The target is a putative Fis-like DNA-binding protein from Gammaproteobacteria. The site is mostly helical, with an acidic stretch and a basic stretch flanking exposed methionine and tyrosine side chains.

Target sequence: MSPTLNRSQQETQLEPLGHGTLRDHVDRALANYFAHLDGHPVDNVYELVLSEIEPPLLERVLKFTNRNQTKASAILGLNRGTLRKKLKMYGLLT

Starting antibody Fv: VH: QVQLVQSGAEVKKPGASVKVSCKAFGYTFLRNLYHWVRQAPGQGLEWVGWIYPSRGRTNYAQKFQGRVTMTRDTSISTAYMELSRLRSDDTAVYYCARLRIDTEENIIWGQGTMVTVSS VL: DIQMTQSPSSVSASVGDRVTIACRASESIDDELNWYQQRPGKAPQLLIYAASNLESGVPSRFSGSGSGTDFTLTINSLQPEDFATYYCQQLDKSPYTFGGGTKLEIK

Folding the sequences together gives this model.
């Protein structure tokens, strides 16, 4: 049974959709990843996780700002140059 | 100490291929972009392309599309650039350079690799 | 491709002089411009990123300005170690082209 956040907490946190929080989904995905290695070596998991979550984060904020990169960088708390490097290397810069 | 160490000088005949390596020391290999830049003797700098090692995503200058392949081996923190169907005007020093993706830039350059193409 | 035009191609100057190097892009690149110094036989080194930001460890006599298509690197009070070749590079759109370079020579 998952605990239910009270309403004041919901105003300052990511609102869960469906089963569990973002934290819960990352935990389950990693548990499944480690359980199904099939003898493959494990390294670079930090990058693996970031490369899965950063693209949807960036795309949703870009959509929210109607692709205004200056506004998006302010919302993300990233320097504009840093945002643009991430967009370029993820193939999200149009 | 943070540095990029490139493979040694190469002499090739026209039509051959060359593969230059760039090994990263003293920092995490993956959260960086690796650019390749060349400089013909007595000439300016020319951008060849970049690789993002995590998934091997690349971007090449159109001039080199079809002749250049950039790869990496994450287990040894090494980026590679292979240039095929060499011709004499590919004679140049080939540099790799690292750009961080998570912060404002502090670019680190390799020492360069001289590639000489002569018949 | 975005074409980067540097001027002058060379300049002779004395220690203590002020030197200005220009770089022009064939289309707007906003502030996506880097300046590099290259001493003979050495790899390039970053001086300025995003048109006007001084890289860590670079002396304050170097400064950059401009946005859009017209950019300037200024060196105040030249020192002996500043005699080198200087390049601009745009990072707005691939291919990330360099200017032709400006060779700064001692008079």

All structures and binding effects described here are computed, not measured. Numbering runs sequentially along each chain. Each variant is built on and compared with the reference, the best design so far.

## Variant 1: heavy 31 and 52

Heavy R31N with heavy Y52F gives a large predicted loss. In the reference, heavy Arg31 forms salt bridges with target Glu47 and Glu54, and heavy Tyr52 hydrogen-bonds to that same Glu47. The variant cannot be placed reliably, perhaps because it lacks the charge and hydroxyl that suit this acidic patch.

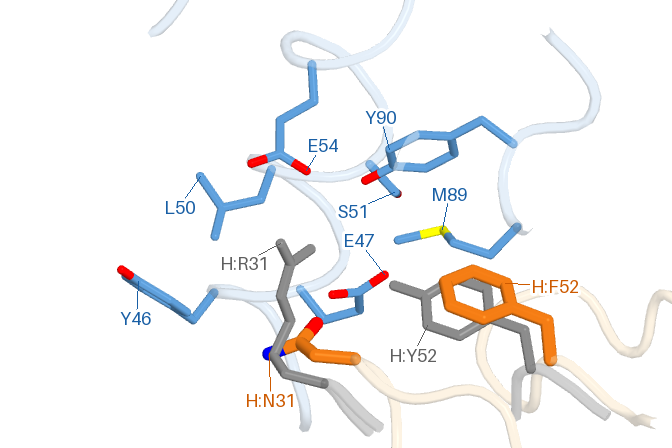
Heavy R31N and Y52F overlaid on the reference pose near target Glu47, Glu54 and Met89, with old side chains gray, new ones orange and target residues blue. These views use one predicted model apiece and draw its polar contacts as dashes; the text counts only contacts that most of the models share.

## Variant 2: heavy 103 and 104

Heavy T103S plus heavy E104D is computed to be favorable and becomes the reference. Heavy Ser103 keeps the backbone hydrogen bond to target Lys85. Whereas heavy Glu104 reached target Asn79, the shorter aspartate lies against target Gly81, hydrogen-bonds to Thr82 and pairs with Lys85. This fit may outweigh the lost salt bridge between heavy Glu105 and that lysine.

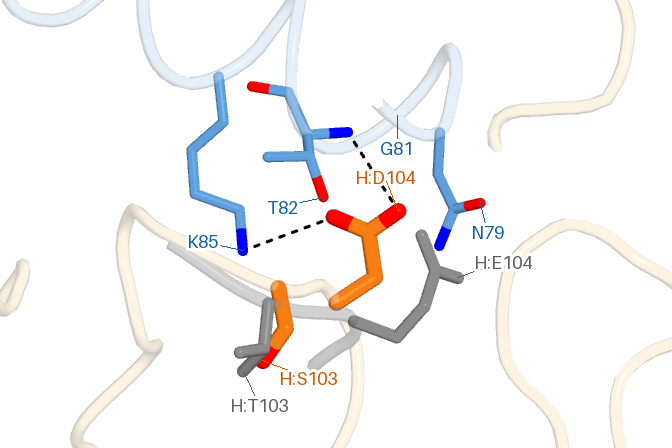
Heavy T103S and E104D beside target Asn79, Gly81, Thr82 and Lys85.

## Variant 3: heavy 101 and light 52

Heavy I101F with light S52T is far inferior by the score. Heavy Ile101 rests against target Met89, while light Ser52 makes no lasting contact. No dependable pose emerges; the loop as it stands may accommodate the larger ring poorly.

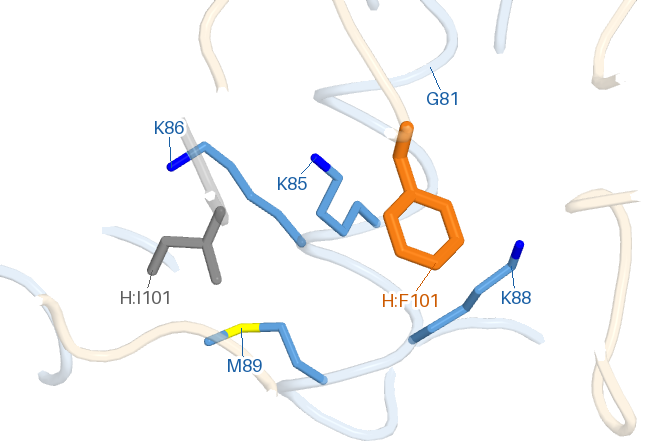
Heavy I101F overlaid on the reference pose near target Lys85, Lys86 and Met89.

## Variant 4: heavy 52 and 55

Combining heavy Y52L and R55N is computed to be strongly unfavorable. Heavy Tyr52 links target Glu47 with Met89 and Tyr90, and heavy Arg55 bonds to target Ser51 and Glu52. Removing the phenol ring and the positive charge may explain why no convincing complex is found.

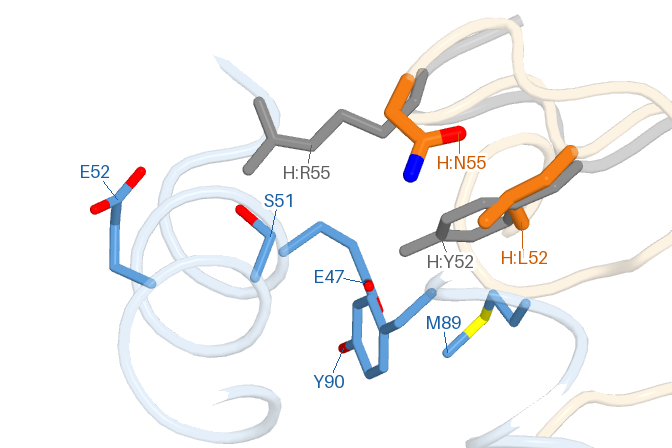
Heavy Y52L and R55N with target Glu47, Ser51, Glu52 and Met89.

## Variant 5: heavy 57 and 101

Heavy R57K and I101F bring a large predicted loss, with no trustworthy pose. Heavy Arg57 only grazes target Lys88 through Gly91, so it has little contact to lose. Suspicion falls on replacing heavy Ile101 against target Met89 in this loop context, though neither mutation is isolated.

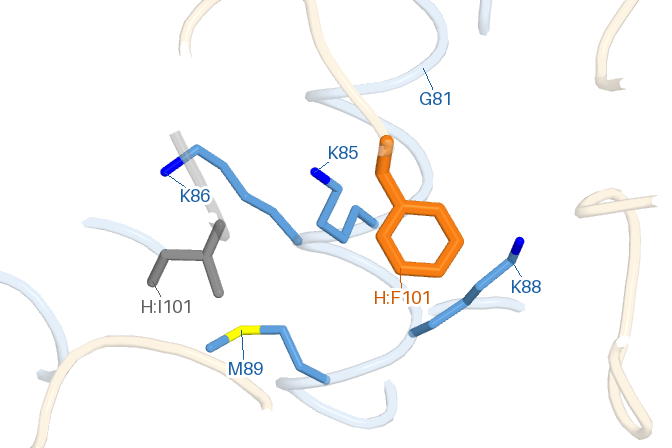
Heavy I101F superimposed on the reference pose beside target Lys85 and Met89.

## Variant 6: heavy 31 and 102

With heavy R31H and D102L, the design is far inferior by the score. Heavy Arg31 pairs with target Glu47 and Glu54, and heavy Asp102 with target Lys86. Mostly neutral histidine and nonpolar leucine probably cannot sustain this charge network, and the variant's placement is uncertain.

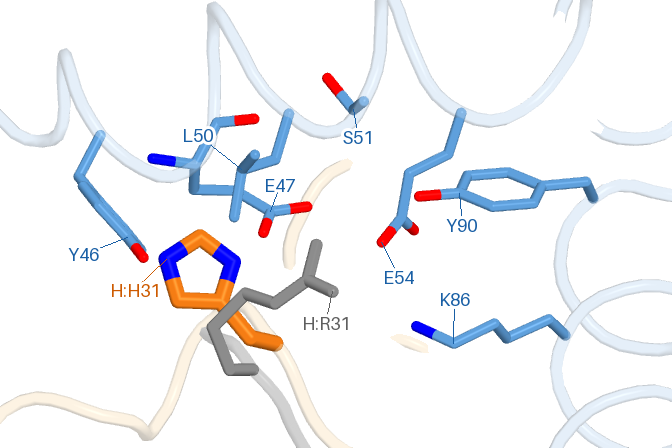
Heavy R31H overlaid on the reference pose near target Glu47, Glu54 and Lys86.

## Variant 7: heavy 57 and 99

Heavy R57K with heavy L99D yields a predicted gain, and both are carried forward. Heavy Lys57 settles against target Met89, which arginine only brushed. Heavy Leu99 had no stable partner, but aspartate forms a salt bridge with target Lys85, a plausible source of the gain. Heavy Arg31 also adds packing with target Tyr46, and heavy Ile101 with target Lys85 and Lys86.

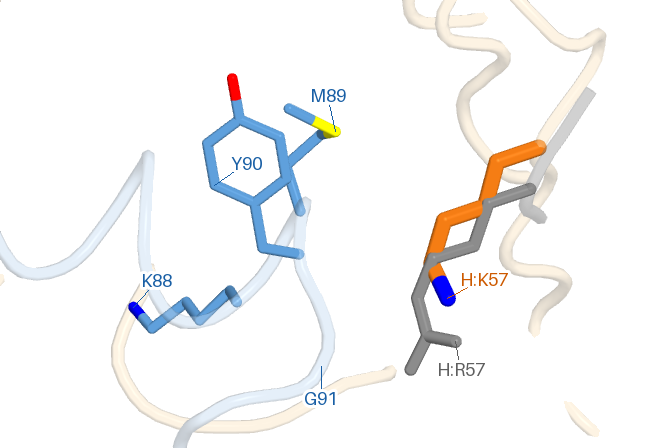
Heavy R57K beside target Lys88, Met89, Tyr90 and Gly91.

## Variant 8: heavy 100 and 101

Heavy R100P plus heavy I101F is superior by the score and becomes the reference. Proline preserves the backbone hydrogen bond to target Lys85. Phenylalanine keeps isoleucine's packing against target Lys85, Lys86 and Met89 and extends it to Tyr90, although heavy Asp104 loses its salt bridge.

The same ring appeared in the large predicted losses of variants 3 and 5. Proline's restricted backbone, or the anchor now supplied by heavy Asp99, may shape the loop to accept it.

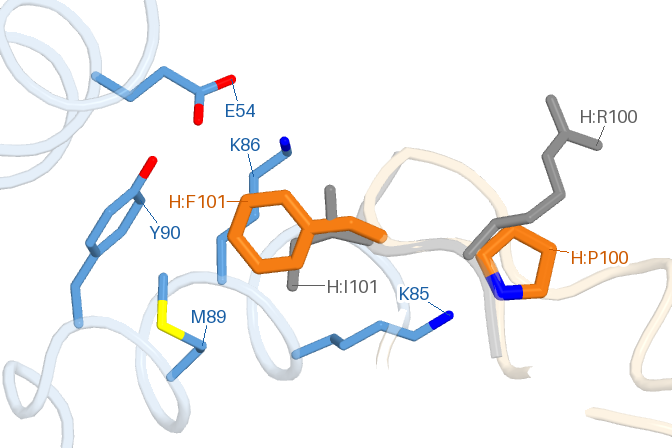
Heavy R100P and I101F with target Lys85, Lys86, Met89 and Tyr90.

## Variant 9: light 53 and 94

Light N53S and S94I are computed to be roughly neutral, so the reference stays. Neither position steadily touches the target before or after. A new hydrogen bond from light Tyr96 to target Lys88 brings no evident benefit.

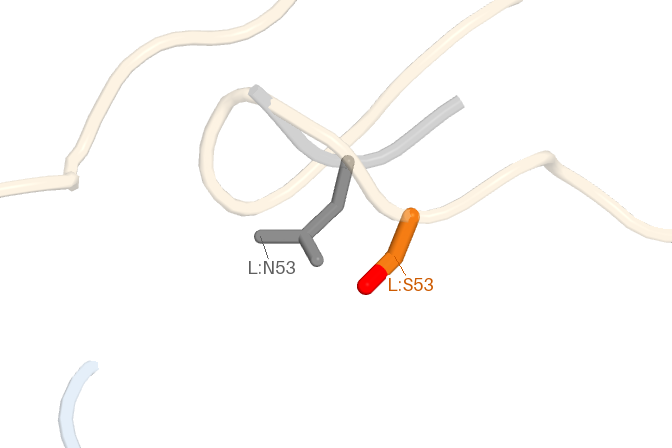
Light N53S, with no target residue near enough to draw.

## Variant 10: heavy 30 and 104

Heavy L30I with heavy D104R produces a large predicted loss and no reliable pose. Heavy Leu30 lies against target Asn44 and Glu47, while heavy Asp104 hydrogen-bonds to target Thr82. A long, positive arginine near target Lys85 seems a poor substitute, though isoleucine's branching could also contribute.

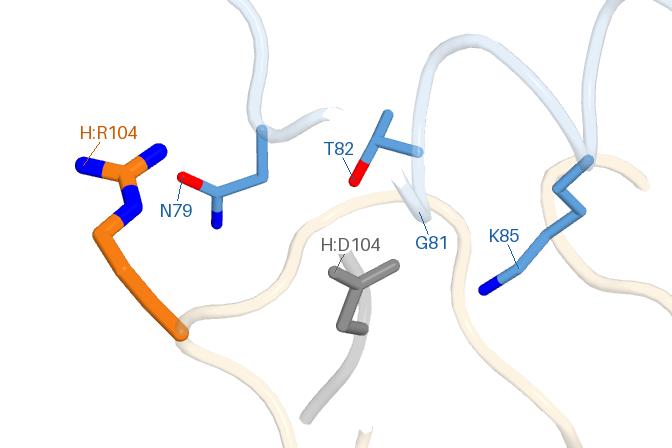
Heavy D104R overlaid on the reference pose near target Gly81, Thr82 and Lys85.

## Variant 11: heavy 102 and light 32

Heavy D102G plus light E32D is computed to be very unfavorable. Glycine removes the acid paired with target Lys86, and shortening light Glu32 may strain its salt bridges to target Arg80 and Arg84. Without a credible pose, both explanations remain tentative.

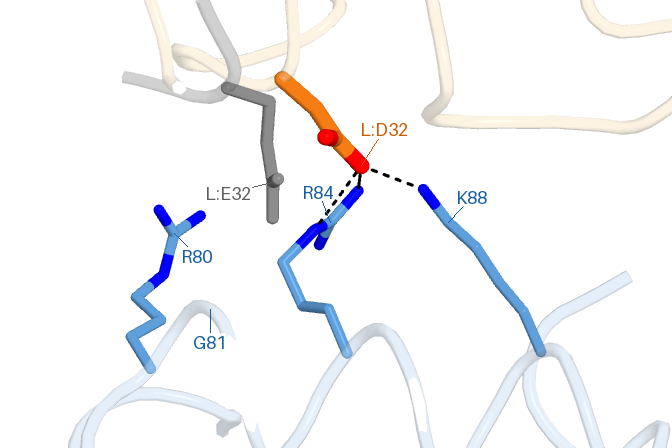
Light E32D beside target Arg80, Arg84 and Lys88.

## Variant 12: heavy 30 and 102

Heavy L30N and D102T leave the design far inferior by the score, its docking unresolved. Asparagine may not reproduce leucine's packing against target Asn44 and Glu47. Threonine is polar but uncharged, so it cannot replace the salt bridge to target Lys86.

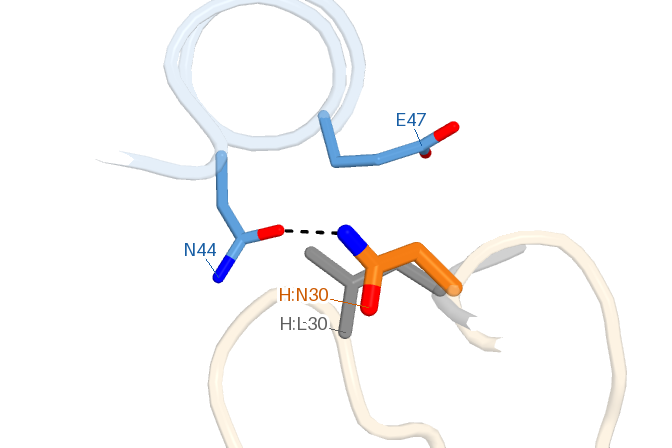
Heavy L30N beside target Asn44 and Glu47.

## Variant 13: heavy 52 and light 92

Heavy Y52R with light D92R is a large predicted loss. Heavy Arg52 looks reasonable locally, turning a hydrogen bond with target Glu47 into a salt bridge. Light Arg92, however, puts a positive charge beside target Arg84, aspartate's former partner. That repulsion may dominate, along with packing lost at heavy Arg31, heavy Lys57 and light Asp30.

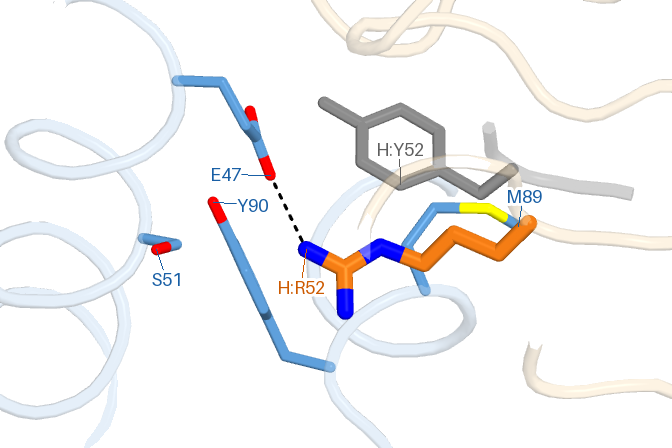
Heavy Y52R among target Glu47, Ser51, Met89 and Tyr90.

## Variant 14: light 30 and 91

Light D30G and L91I are about level by the score and are not kept. Light Ile91 retains the hydrogen bond to target Lys88, which uses the binder's backbone. Glycine gives up the salt bridge and packing with target Arg80, perhaps tolerably because light Asp31 and Glu32 also engage it.

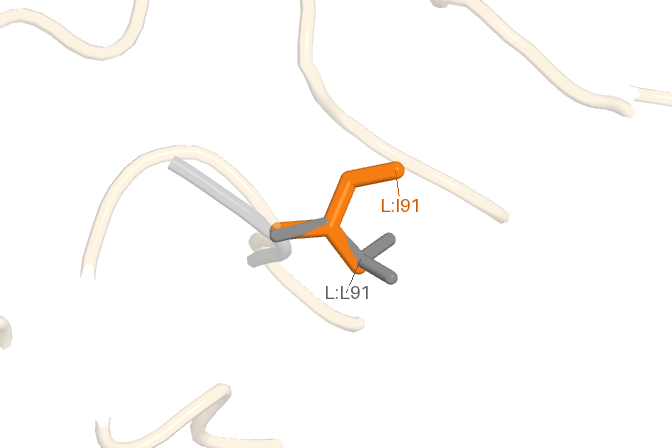
Light L91I, with no target residue within drawing range.

## Variant 15: heavy 101 and light 30

Pairing heavy F101W with light D30Y is computed to be strongly unfavorable, and no secure pose results. Tryptophan may be too bulky for phenylalanine's place among target Lys85, Lys86, Met89 and Tyr90. The charge of light Asp30 appeared dispensable in variant 14, but tyrosine could crowd target Arg80.

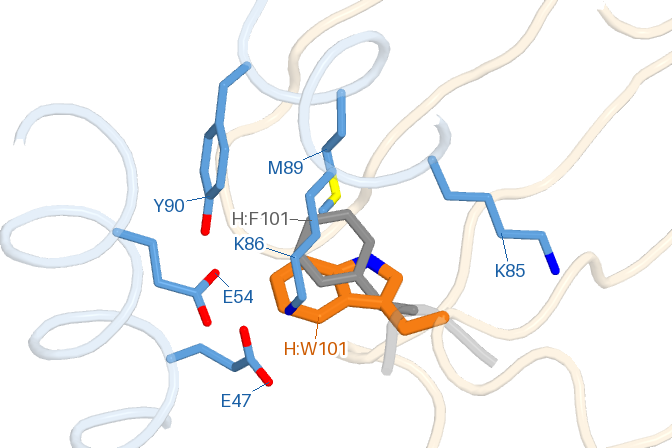
Heavy F101W among target Lys85, Lys86, Met89 and Tyr90.

## Variant 16: heavy 31 and 102

From heavy R31H and D102K comes a large predicted loss, without a dependable pose. Histidine probably gives up arginine's salt bridges to target Glu47 and Glu54. Lysine could suit that Glu54, but it replaces attraction to target Lys86 with likely repulsion.

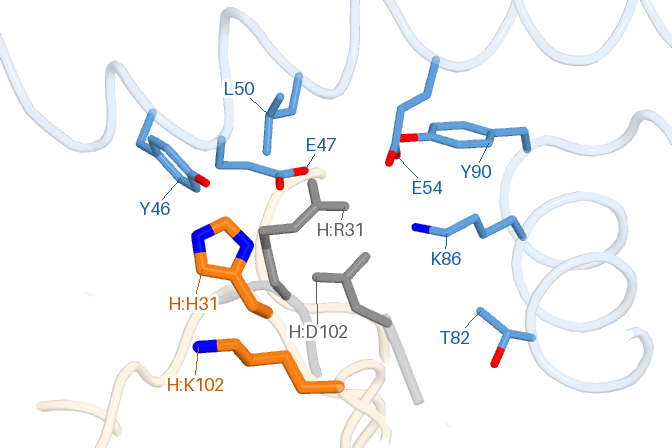
Heavy R31H and D102K overlaid on the reference pose near target Glu47, Glu54 and Lys86.

## Variant 17: heavy 52 and 57

Heavy Y52L with heavy K57R is far inferior by the score. The binder shifts: leucine meets target Tyr90 instead of Glu47 and Met89, and arginine contacts target Tyr90 and Gly91 where lysine held Met89. Heavy Arg31 loses its salt bridge to target Glu47 and its packing with Tyr46 and Leu50, suggesting that the replaced residues help position neighboring loops.

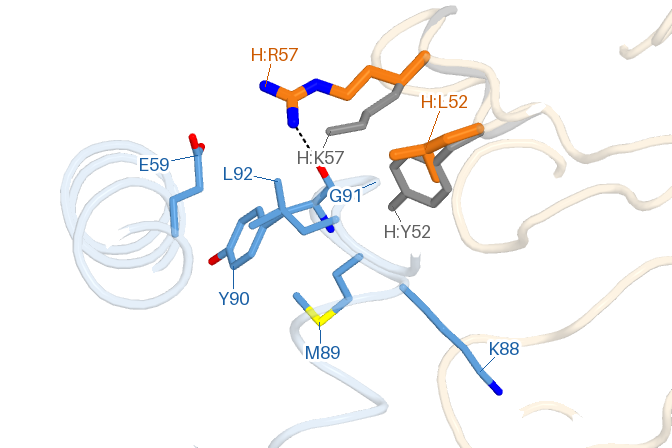
Heavy Y52L and K57R near target Met89, Tyr90 and Gly91, with the old binder overlaid on the new pose.

## The resulting design

Variant 8 is the best overall, carrying heavy R57K, L99D, R100P, I101F, T103S and E104D. It represents a large predicted gain over the start, with moderate confidence in the modelled interface.

Final sequence: VH: QVQLVQSGAEVKKPGASVKVSCKAFGYTFLRNLYHWVRQAPGQGLEWVGWIYPSRGKTNYAQKFQGRVTMTRDTSISTAYMELSRLRSDDTAVYYCARDPFDSDENIIWGQGTMVTVSS VL: DIQMTQSPSSVSASVGDRVTIACRASESIDDELNWYQQRPGKAPQLLIYAASNLESGVPSRFSGSGSGTDFTLTINSLQPEDFATYYCQQLDKSPYTFGGGTKLEIK

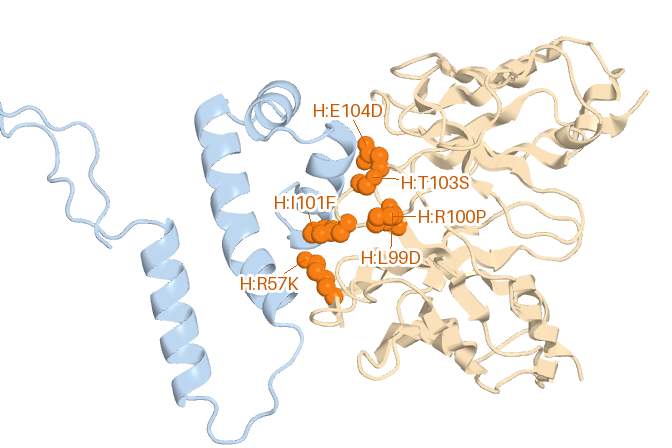
The whole final complex, with the target pale blue, the binder pale orange and mutated side chains as orange spheres.

The predictions favor matched charges around a nonpolar center, although paired mutations leave individual contributions uncertain. On the acidic side, they favor heavy Arg31 facing target Glu47 and Glu54, with heavy Tyr52 supplying a hydroxyl and a ring. At the center, heavy Trp50, Lys57 and Phe101 cover target Met89, with the phenylalanine favored only in the loop containing heavy Asp99 and Pro100.

On the basic side, they favor acids: heavy Asp99 for target Lys85, heavy Asp102 for target Lys86, and light Glu32 and Asp92 for target Arg84, plus a short heavy Asp104 hydrogen-bonding to target Thr82. Light positions 53, 91 and 94 appear more tolerant. The predictions argue against removing the charges at heavy 31 and 102, replacing heavy Tyr52, putting arginine at heavy 104 or light 92, or enlarging heavy 101 beyond phenylalanine.